Designing an antibody against a helix-turn-helix DNA binding protein

The surface this antibody covers is a small patch of a helix-turn-helix DNA binding protein, made up of one face of a helix, a pair of short strands and the loops around them. The binder is an Fv, the paired variable domains of a heavy and a light chain. All structures and outcomes here come from prediction, and none has been confirmed by experiment.

The target sequence: MAENMHTHAARDDGEDLLTTTEAASLVRISRSTLFRAVEAGKITPLRTPGGHFRFRRSDVLAMLKVGA

The starting design: VH: QVKLVQSGAEVKKPGASVKVSCKASGYTLTDYPIAWVRQAPGQGLEWIGEIDPKKGETNYAQKFQGRATMTADTSTSTVYMELSSLRSEDTAVYYCARQSRFFNYFKVWGQGTTVTVSS VL: DIQMTQSPSSLSASVGDRVTITCQASQDISHFLNWYQQKPGKAPKLLIYYADILQSGVPSRFSGSGSGTDYTFTISSLQPEDIATYYCQQTFRTPYTFGGGTKVEIK

Structure prediction before any mutation:
Amino acid sequence: MAENMHTHAARDDGEDLLTTTEAASLVRISRSTLFRAVEAGKITPLRTPGGHFRFRRSDVLAMLKVGA
Amino acid sequence: QVKLVQSGAEVKKPGASVKVSCKASGYTLTDYPIAWVRQAPGQGLEWIGEIDPKKGETNYAQKFQGRATMTADTSTSTVYMELSSLRSEDTAVYYCARQSRFFNYFKVWGQGTTVTVSS
Amino acid sequence: DIQMTQSPSSLSASVGDRVTITCQASQDISHFLNWYQQKPGKAPKLLIYYADILQSGVPSRFSGSGSGTDYTFTISSLQPEDIATYYCQQTFRTPYTFGGGTKVEIK
């Protein structure tokens, strides 16, 4: 299942994969603000085998660095 | 403003083909997939398929595989859906819709194109 | 293909009533569930995406909930302008199938 006919599966690469709630909490934004960032292409979610969104911790923190 | 404008109504005989156009404006066509959805009179919505205009990649519901062909012309910001071997049950309003990137919702819709197939 | 079973197919309610519409997917769709409103002669209008996120500009009386295979759409206080047919749609995987629709009328 993919955005624009393309999928990203959650990966076990040793990096923490955050849930939507965890990602939003990490950078102290609302769930709605996080989803707005996803819609704008500012962060690209991963998906678990069960289809749930996950976020790389590094990507979430990078949103702070870009001034988001 | 973001808009999708479709070609006008068509009347066809069984066995013919129809090609409906969907012109995008207010955004870059290649940034989002376009889906096609139809609705027979008094019936619900039926997803036909989608095209990624950037790569030309398509994906069709099995019911339409082999009959539907979607193409994109990025130079005119237009996508097309062609349905061949028409039958009376293909009589419907055909919509194009812009598919969002990650949530795959359809916020922007064309006005619809009525296709009537009658013997 | 993922089948979407939407209930009821029609309902009639008074202004001010709470209205509830359900959709059941034939398999887990992980919140990839959208709700649309359609009035006669018009294209569908997106109300809710990802099961419970209200689209910008949509009145707060509309809400969505659910998870897994079972999803619910609620109008907290039905208004005359809410006369329409409502559809769910799963977007977990293609084909992105719709429920059969629920026609909502005012008594």

The helix presents R31, S32, F35, R36, V38 and E39. The strands carry R47, G51, H52 and F53, and the loops add T44, P45, P49 and G50. Target residues take no prefix, while binder residues are marked H: for the heavy chain and L: for the light, numbered sequentially along each chain rather than by an antibody scheme. The starting design, which has no reliable modelled pose on the target, is the first running best.

1. As for H:Y105H with L:I53L, the binder ends up with better predicted binding, and a definite pose emerges. In CDR-H3, H:H105 lies against E39 and hydrogen-bonds to it, a natural pairing of a polar ring with a carboxylate. In CDR-L2, L:L53 rests its hydrophobic side chain on F35. Both contacts make chemical sense, but the substitutions arrive together, so neither can claim the gain alone. This design becomes the running best.

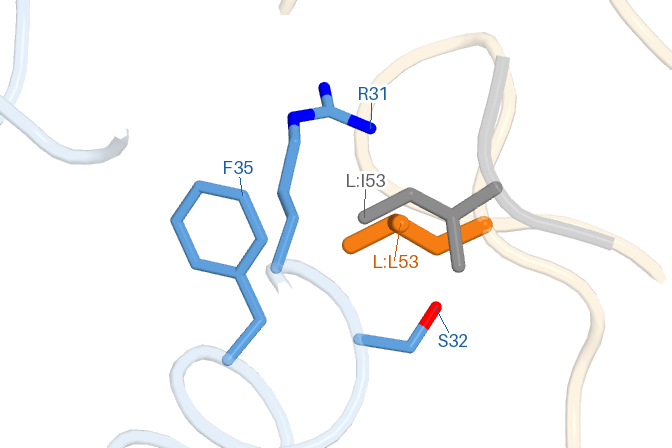
L:I53L beside R31, S32 and F35, with the old side chain in gray, the new one in orange and the target's residues in blue. Each close-up shows one of several predicted models, with close polar atoms joined by dashes; the text goes by what most predictions agree on, which may be fewer bonds.

2. H:F103Q is evaluated for its effect on binding, and the predicted call is strongly unfavorable. The phenylalanine in CDR-H3 sits against F35, V38 and F53, a hydrophobic cluster that joins the helix to a strand. With glutamine there, the model no longer places the binder with confidence. A flexible polar amide is probably a poor replacement for a broad ring on such a greasy surface. H:F103 stays.

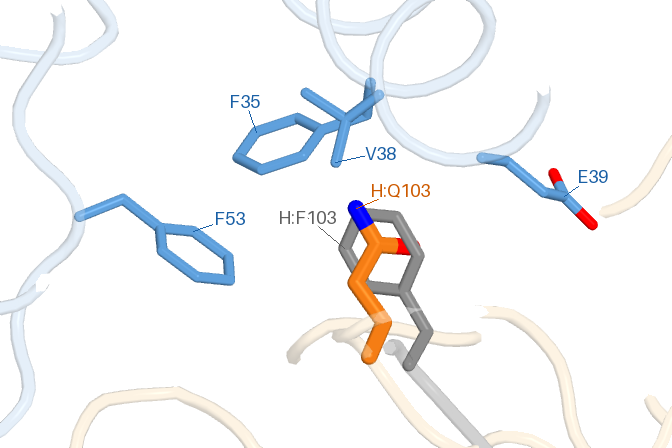
H:F103Q with target residues F35, V38, E39 and F53.

3. The H:F102Y variant is predicted to engage the target about as strongly as the running best does. Tyrosine touches V38, T44, P45 and F53, just as phenylalanine does. The ring is preserved and the added hydroxyl finds no hydrogen-bond partner on the target, which likely explains why so little changes. The substitution is not carried forward.

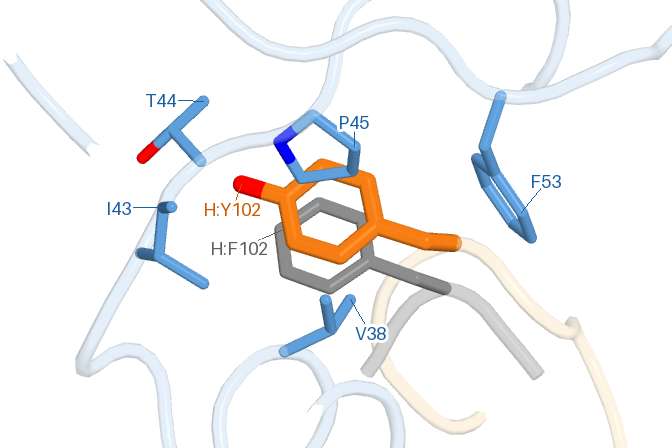
H:F102Y with target residues V38, T44, P45 and F53.

4. So, the variant with H:K107L, L:D52S, L:L53F and L:L54V versus the running best: the variant is predicted to bind far more weakly, and it has no dependable pose. In the running best, H:K107 forms a salt bridge with E39 and L:D52 forms one with R31, while L:L53 leans on F35 and the backbone of L:L54 hydrogen-bonds to R36. Removing both charges is a plausible cause, though a bulkier ring or a differently branched side chain could also disturb CDR-L2. All four substitutions are dropped.

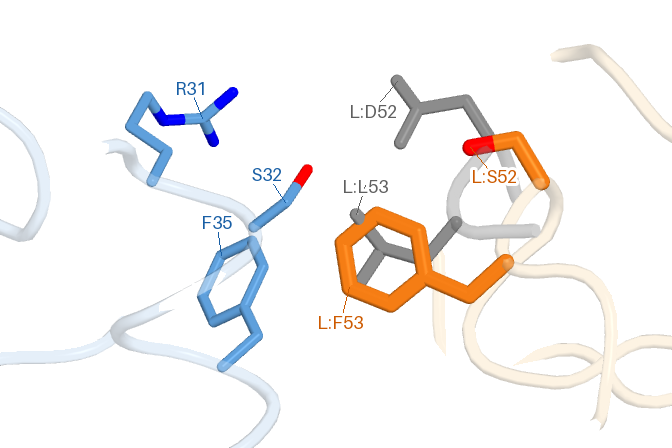
L:L53F and L:D52S with target residues R31, S32 and F35.

5. With L:S30R and L:F32W, the binder ends up binding worse in the prediction, and its placement becomes uncertain. Before the change, L:S30 hydrogen-bonds to the backbone of G50, and L:F32 lies against R47 and F53. Both replacements are larger, so CDR-L1 may no longer fit against this turn of the target, although the blame cannot be divided between them. Neither is kept.

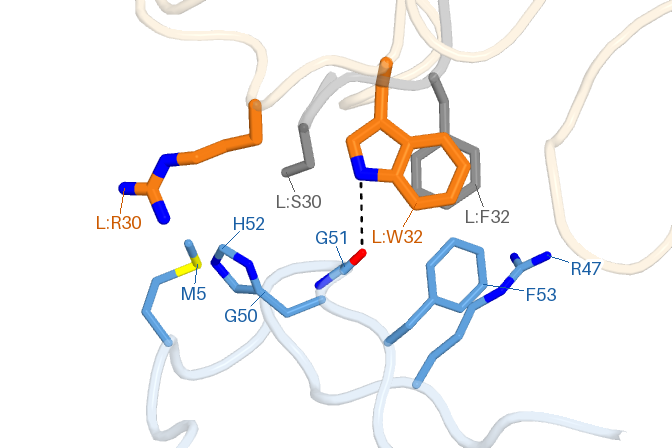
L:F32W and L:S30R with target residues R47, G50, G51, H52 and F53.

6. L:F32R is evaluated on its own, and the computed call on binding is strongly unfavorable. No trustworthy pose remains. The substitution removes the ring that meets R47 and F53 and puts a positive charge where the target already has one. Lost packing and repulsion from R47 are both reasonable explanations. The running best is unchanged.

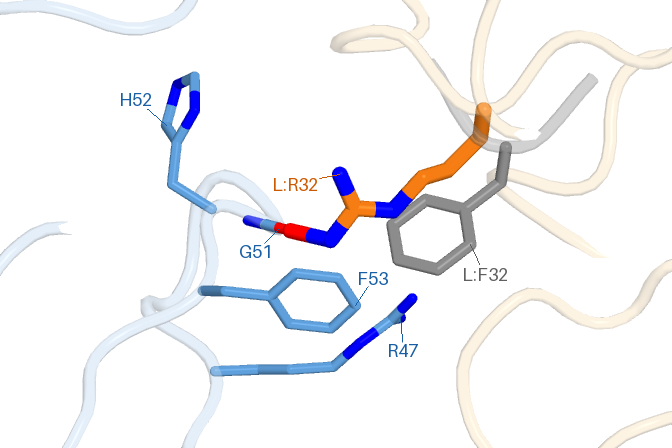
L:F32R with target residues R47, G51, H52 and F53.

7. The L:S30V variant is expected to engage the target more strongly than the running best does. Serine's hydrogen bond to the G50 backbone goes, and valine packs against the target's H52 instead. Elsewhere, L:L53 picks up a contact with S32. An exposed hydrogen bond competes with water and is often worth little, so a compact nonpolar group against the histidine ring may be the better trade. This is the new running best.

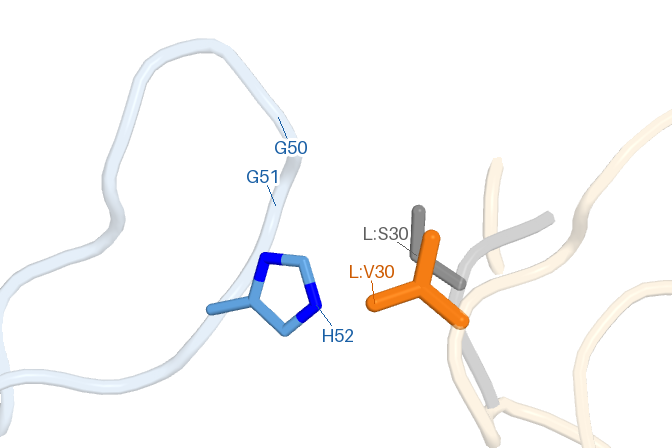
L:S30V with target residues G50, G51 and H52.

8. Now H:F102H, H:N104G, L:F32Y and L:L53V versus the running best: the variant is predicted to bind tighter, in a shifted pose. H:H102 keeps V38, P45 and F53, lets go of T44, and gains a hydrogen bond from its own backbone to R47. H:G104 just grazes A2, where asparagine has no steady contact. L:Y32 trades phenylalanine's packing on R47 and F53 for hydrogen bonds to R47 and the G51 backbone, and it also rests on G51. L:V53 keeps F35 and exchanges S32 for R36, while the framework residue L:Y49 loses a hydrogen bond to E39. The new polar contacts around R47 may outweigh these losses, but no single substitution can be credited. All four enter the running best.

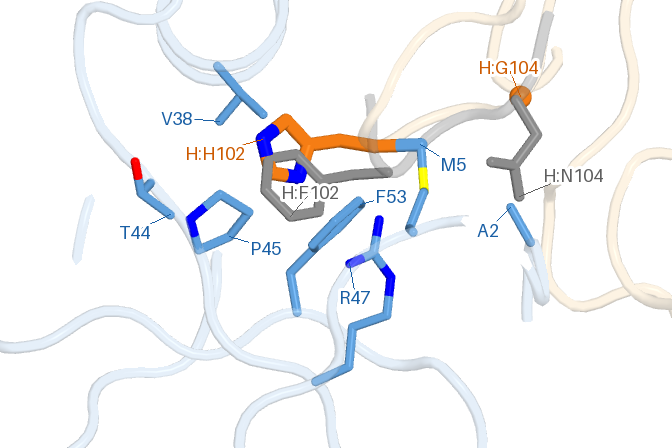
H:F102H and H:N104G, with the old binder laid onto the new pose, near target residues A2, V38, T44, P45, R47 and F53.

9. As for L:D52E with L:Y96W, predicted binding ends up about where it was. Glutamate preserves aspartate's salt bridge with R31, suggesting that the charge matters more here than the length of the side chain. In CDR-L3, L:Y96 only brushes M1, A2 and N4 at the target's N-terminus, and tryptophan only brushes H6. L:Y32 also stops packing against G51. Neither substitution is retained.

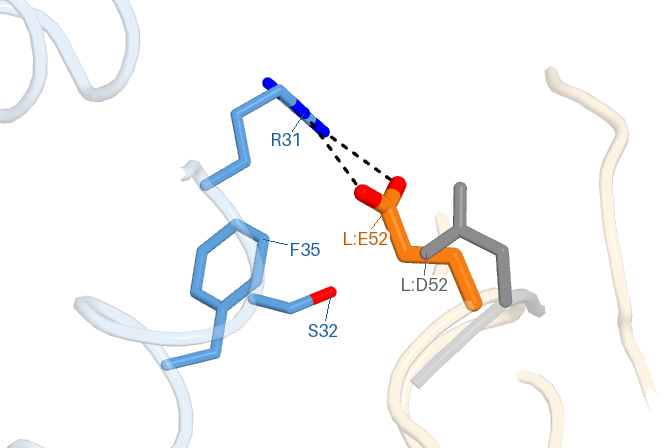
L:D52E with target residues R31, S32 and F35.

10. The combination of H:R101T, H:F103M, L:Y49H and L:V53I is evaluated next, and the predicted call on binding is strongly unfavorable. The pose moves. H:F103 by now touches E39 as well as F35, V38 and F53, and methionine keeps these except V38. L:H49 barely reaches E39, which tyrosine lies against, and L:I53 holds F35 but loses R36. H:T101 is as marginal near H6 and R47 as arginine is, while L:Y32 gains F53. Thinner packing along the helix is a likely cause, though it cannot be pinned on one substitution. The set is discarded.

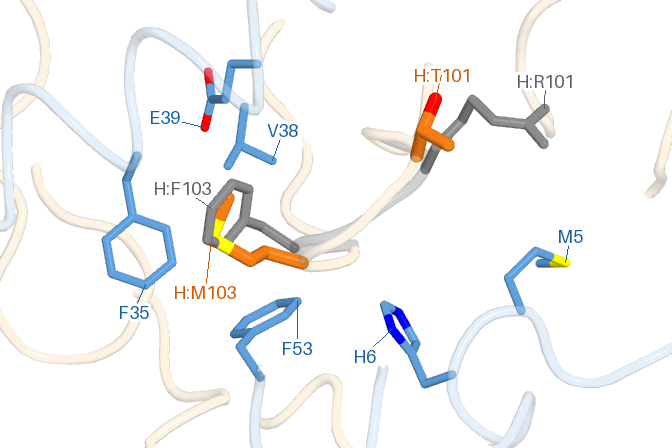
H:F103M and H:R101T with target residues H6, F35, V38, E39 and F53.

11. The H:S100P variant is modelled as engaging the target less strongly than the running best does. Serine hydrogen-bonds to E39, whereas proline makes no steady contact with the target. Proline has no hydrogen to donate and also restricts the backbone, so it may both remove a bond and strain CDR-H3. The salt bridge from H:K107 to E39, absent in the current running best, reappears but evidently does not compensate. H:S100 stays.

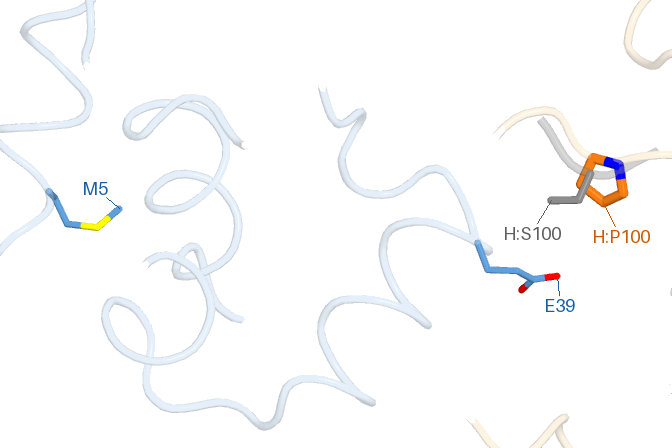
H:S100P with target residues M5 and E39.

12. So, L:H31E with L:T91S versus the running best: the variant is predicted to bind tighter. L:H31 only grazes R31 and L:T91 only grazes A2, and neither replacement makes a steady target contact. The visible gain is elsewhere, as L:Y32 now packs against F53. These contacts do not really explain the result. The loops may settle differently, or the added negative charge may suit this arginine-rich surface from a distance. Both substitutions join the running best.

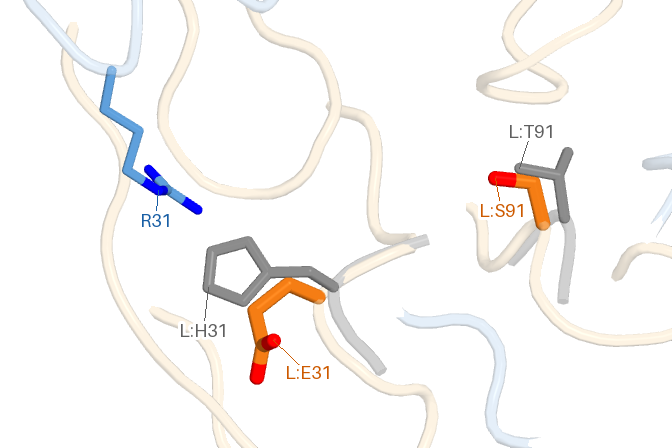
L:H31E and L:T91S with target residue R31.

13. With H:S100G, H:H102E, L:V53A and L:L54G, the binder ends up with far worse predicted binding and no credible pose. Glycine removes the hydroxyl that H:S100 offers E39, and glutamate replaces the H:H102 ring with a charge beside the nonpolar V38, P45 and F53. Alanine shortens the side chain that reaches F35 and R36. The hydrogen bond from L:L54 to R36 uses the backbone, so glycine could in principle keep it, but it may loosen the loop. Any of these could contribute, and none is kept.

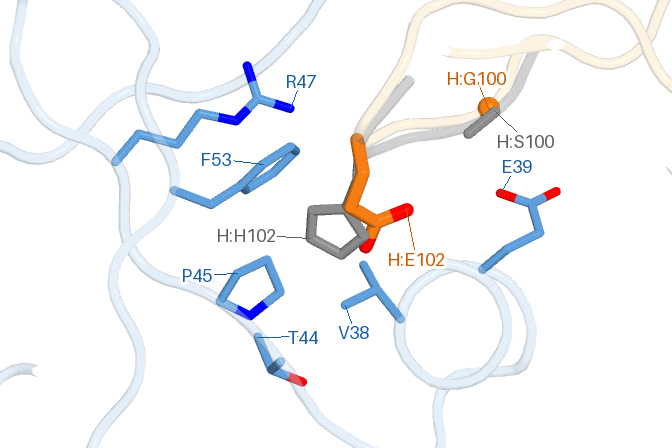
H:H102E and H:S100G, with the variant laid onto the earlier design's pose, near target residues V38, E39, P45, R47 and F53.

14. L:V30I with L:Y32W is evaluated for its effect on binding, and the computed call is strongly unfavorable. Isoleucine keeps H52 and adds G51. Tryptophan packs on R47 and F53 and still hydrogen-bonds to the G51 backbone, but it lacks tyrosine's hydrogen bond to R47 and its packing on G51. The pose shifts, costing H:H102 its backbone bond to R47 and H:H105 its packing on E39. As in design 5, enlarging both CDR-L1 positions may push the binder out of place, here with effects that reach the heavy chain. The running best stands.

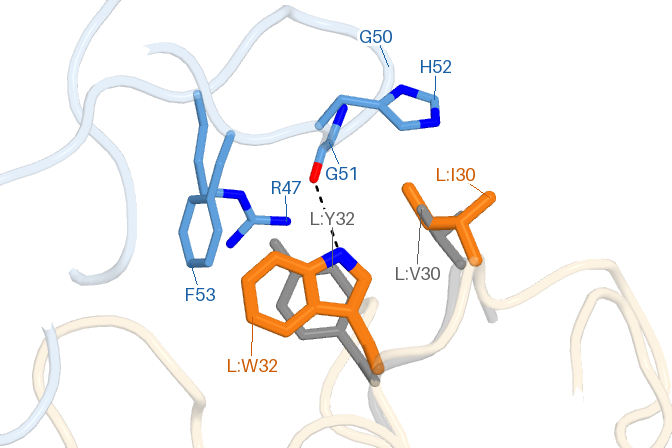
L:Y32W and L:V30I with target residues R47, G50, G51, H52 and F53.

15. The H:F103L variant is predicted to engage the target far less strongly than the running best does. Leucine still touches F35 and F53 but misses V38 and E39. H:H102 also loses F53 and L:V53 loses F35, while L:Y50 gains R31 and L:V53 gains S32. Leucine is hydrophobic, so greasiness alone seems insufficient. Taken with glutamine in design 2, this suggests that the site needs the reach and flat shape of the ring. H:F103 stays.

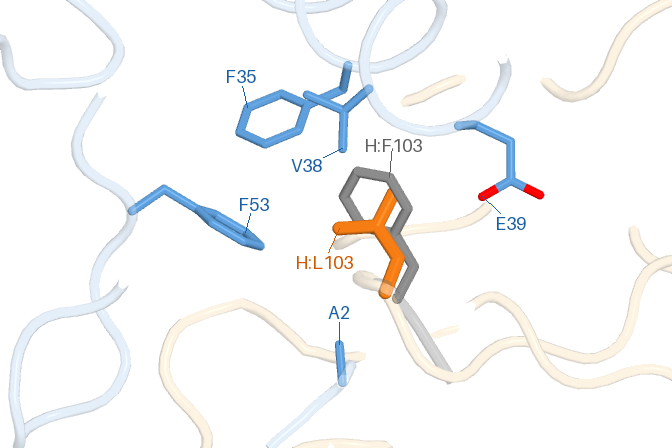
H:F103L with target residues F35, V38, E39 and F53.

The best design overall is design 12, which has a confidently modelled interface and is predicted to bind far better than the start. It carries H:F102H, H:N104G and H:Y105H in the heavy chain, and L:S30V, L:H31E, L:F32Y, L:I53V and L:T91S in the light.

The final sequence: VH: QVKLVQSGAEVKKPGASVKVSCKASGYTLTDYPIAWVRQAPGQGLEWIGEIDPKKGETNYAQKFQGRATMTADTSTSTVYMELSSLRSEDTAVYYCARQSRHFGHFKVWGQGTTVTVSS VL: DIQMTQSPSSLSASVGDRVTITCQASQDIVEYLNWYQQKPGKAPKLLIYYADVLQSGVPSRFSGSGSGTDYTFTISSLQPEDIATYYCQQSFRTPYTFGGGTKVEIK

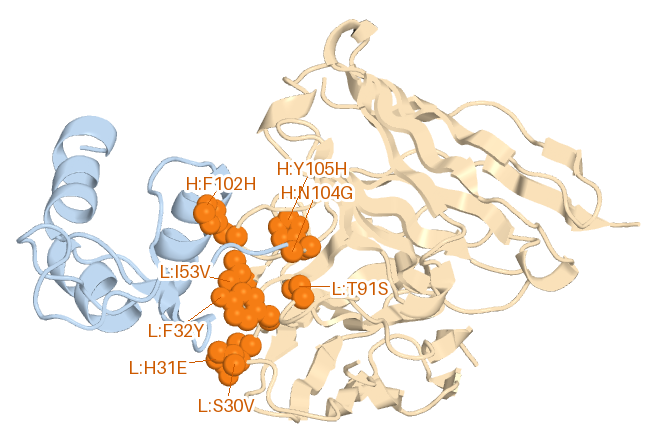
The whole final complex, with the target in pale blue, the binder in pale orange and the side chains that differ from the start as orange spheres.

For this target, the predictions favor aromatic rings over the hydrophobic cluster of F35, V38 and F53. Phenylalanine at H:103 is the clearest preference, with L:Y50 and L:V53 packing alongside. The neighboring H:102 accepts phenylalanine or tyrosine, and holds histidine in the best design.

Around that core, they favor polar partners for the charged residues. E39 takes hydrogen bonds from H:S100 and H:H105, a salt bridge from H:K107 and packing from L:Y49. R31 pairs with an acid at L:52, either aspartate or glutamate, and R36 with the backbone of L:L54. On the strands, the preferred arrangement is a compact valine at L:30 against H52 and a tyrosine at L:32 that hydrogen-bonds to R47 and G51.

The predictions argue against glutamine or leucine at H:103, proline at H:100 and arginine at L:32. With less certainty, since those substitutions come in groups, they also argue against removing the salt-bridging charges, placing an acid at H:102, or enlarging L:30 and L:32 together.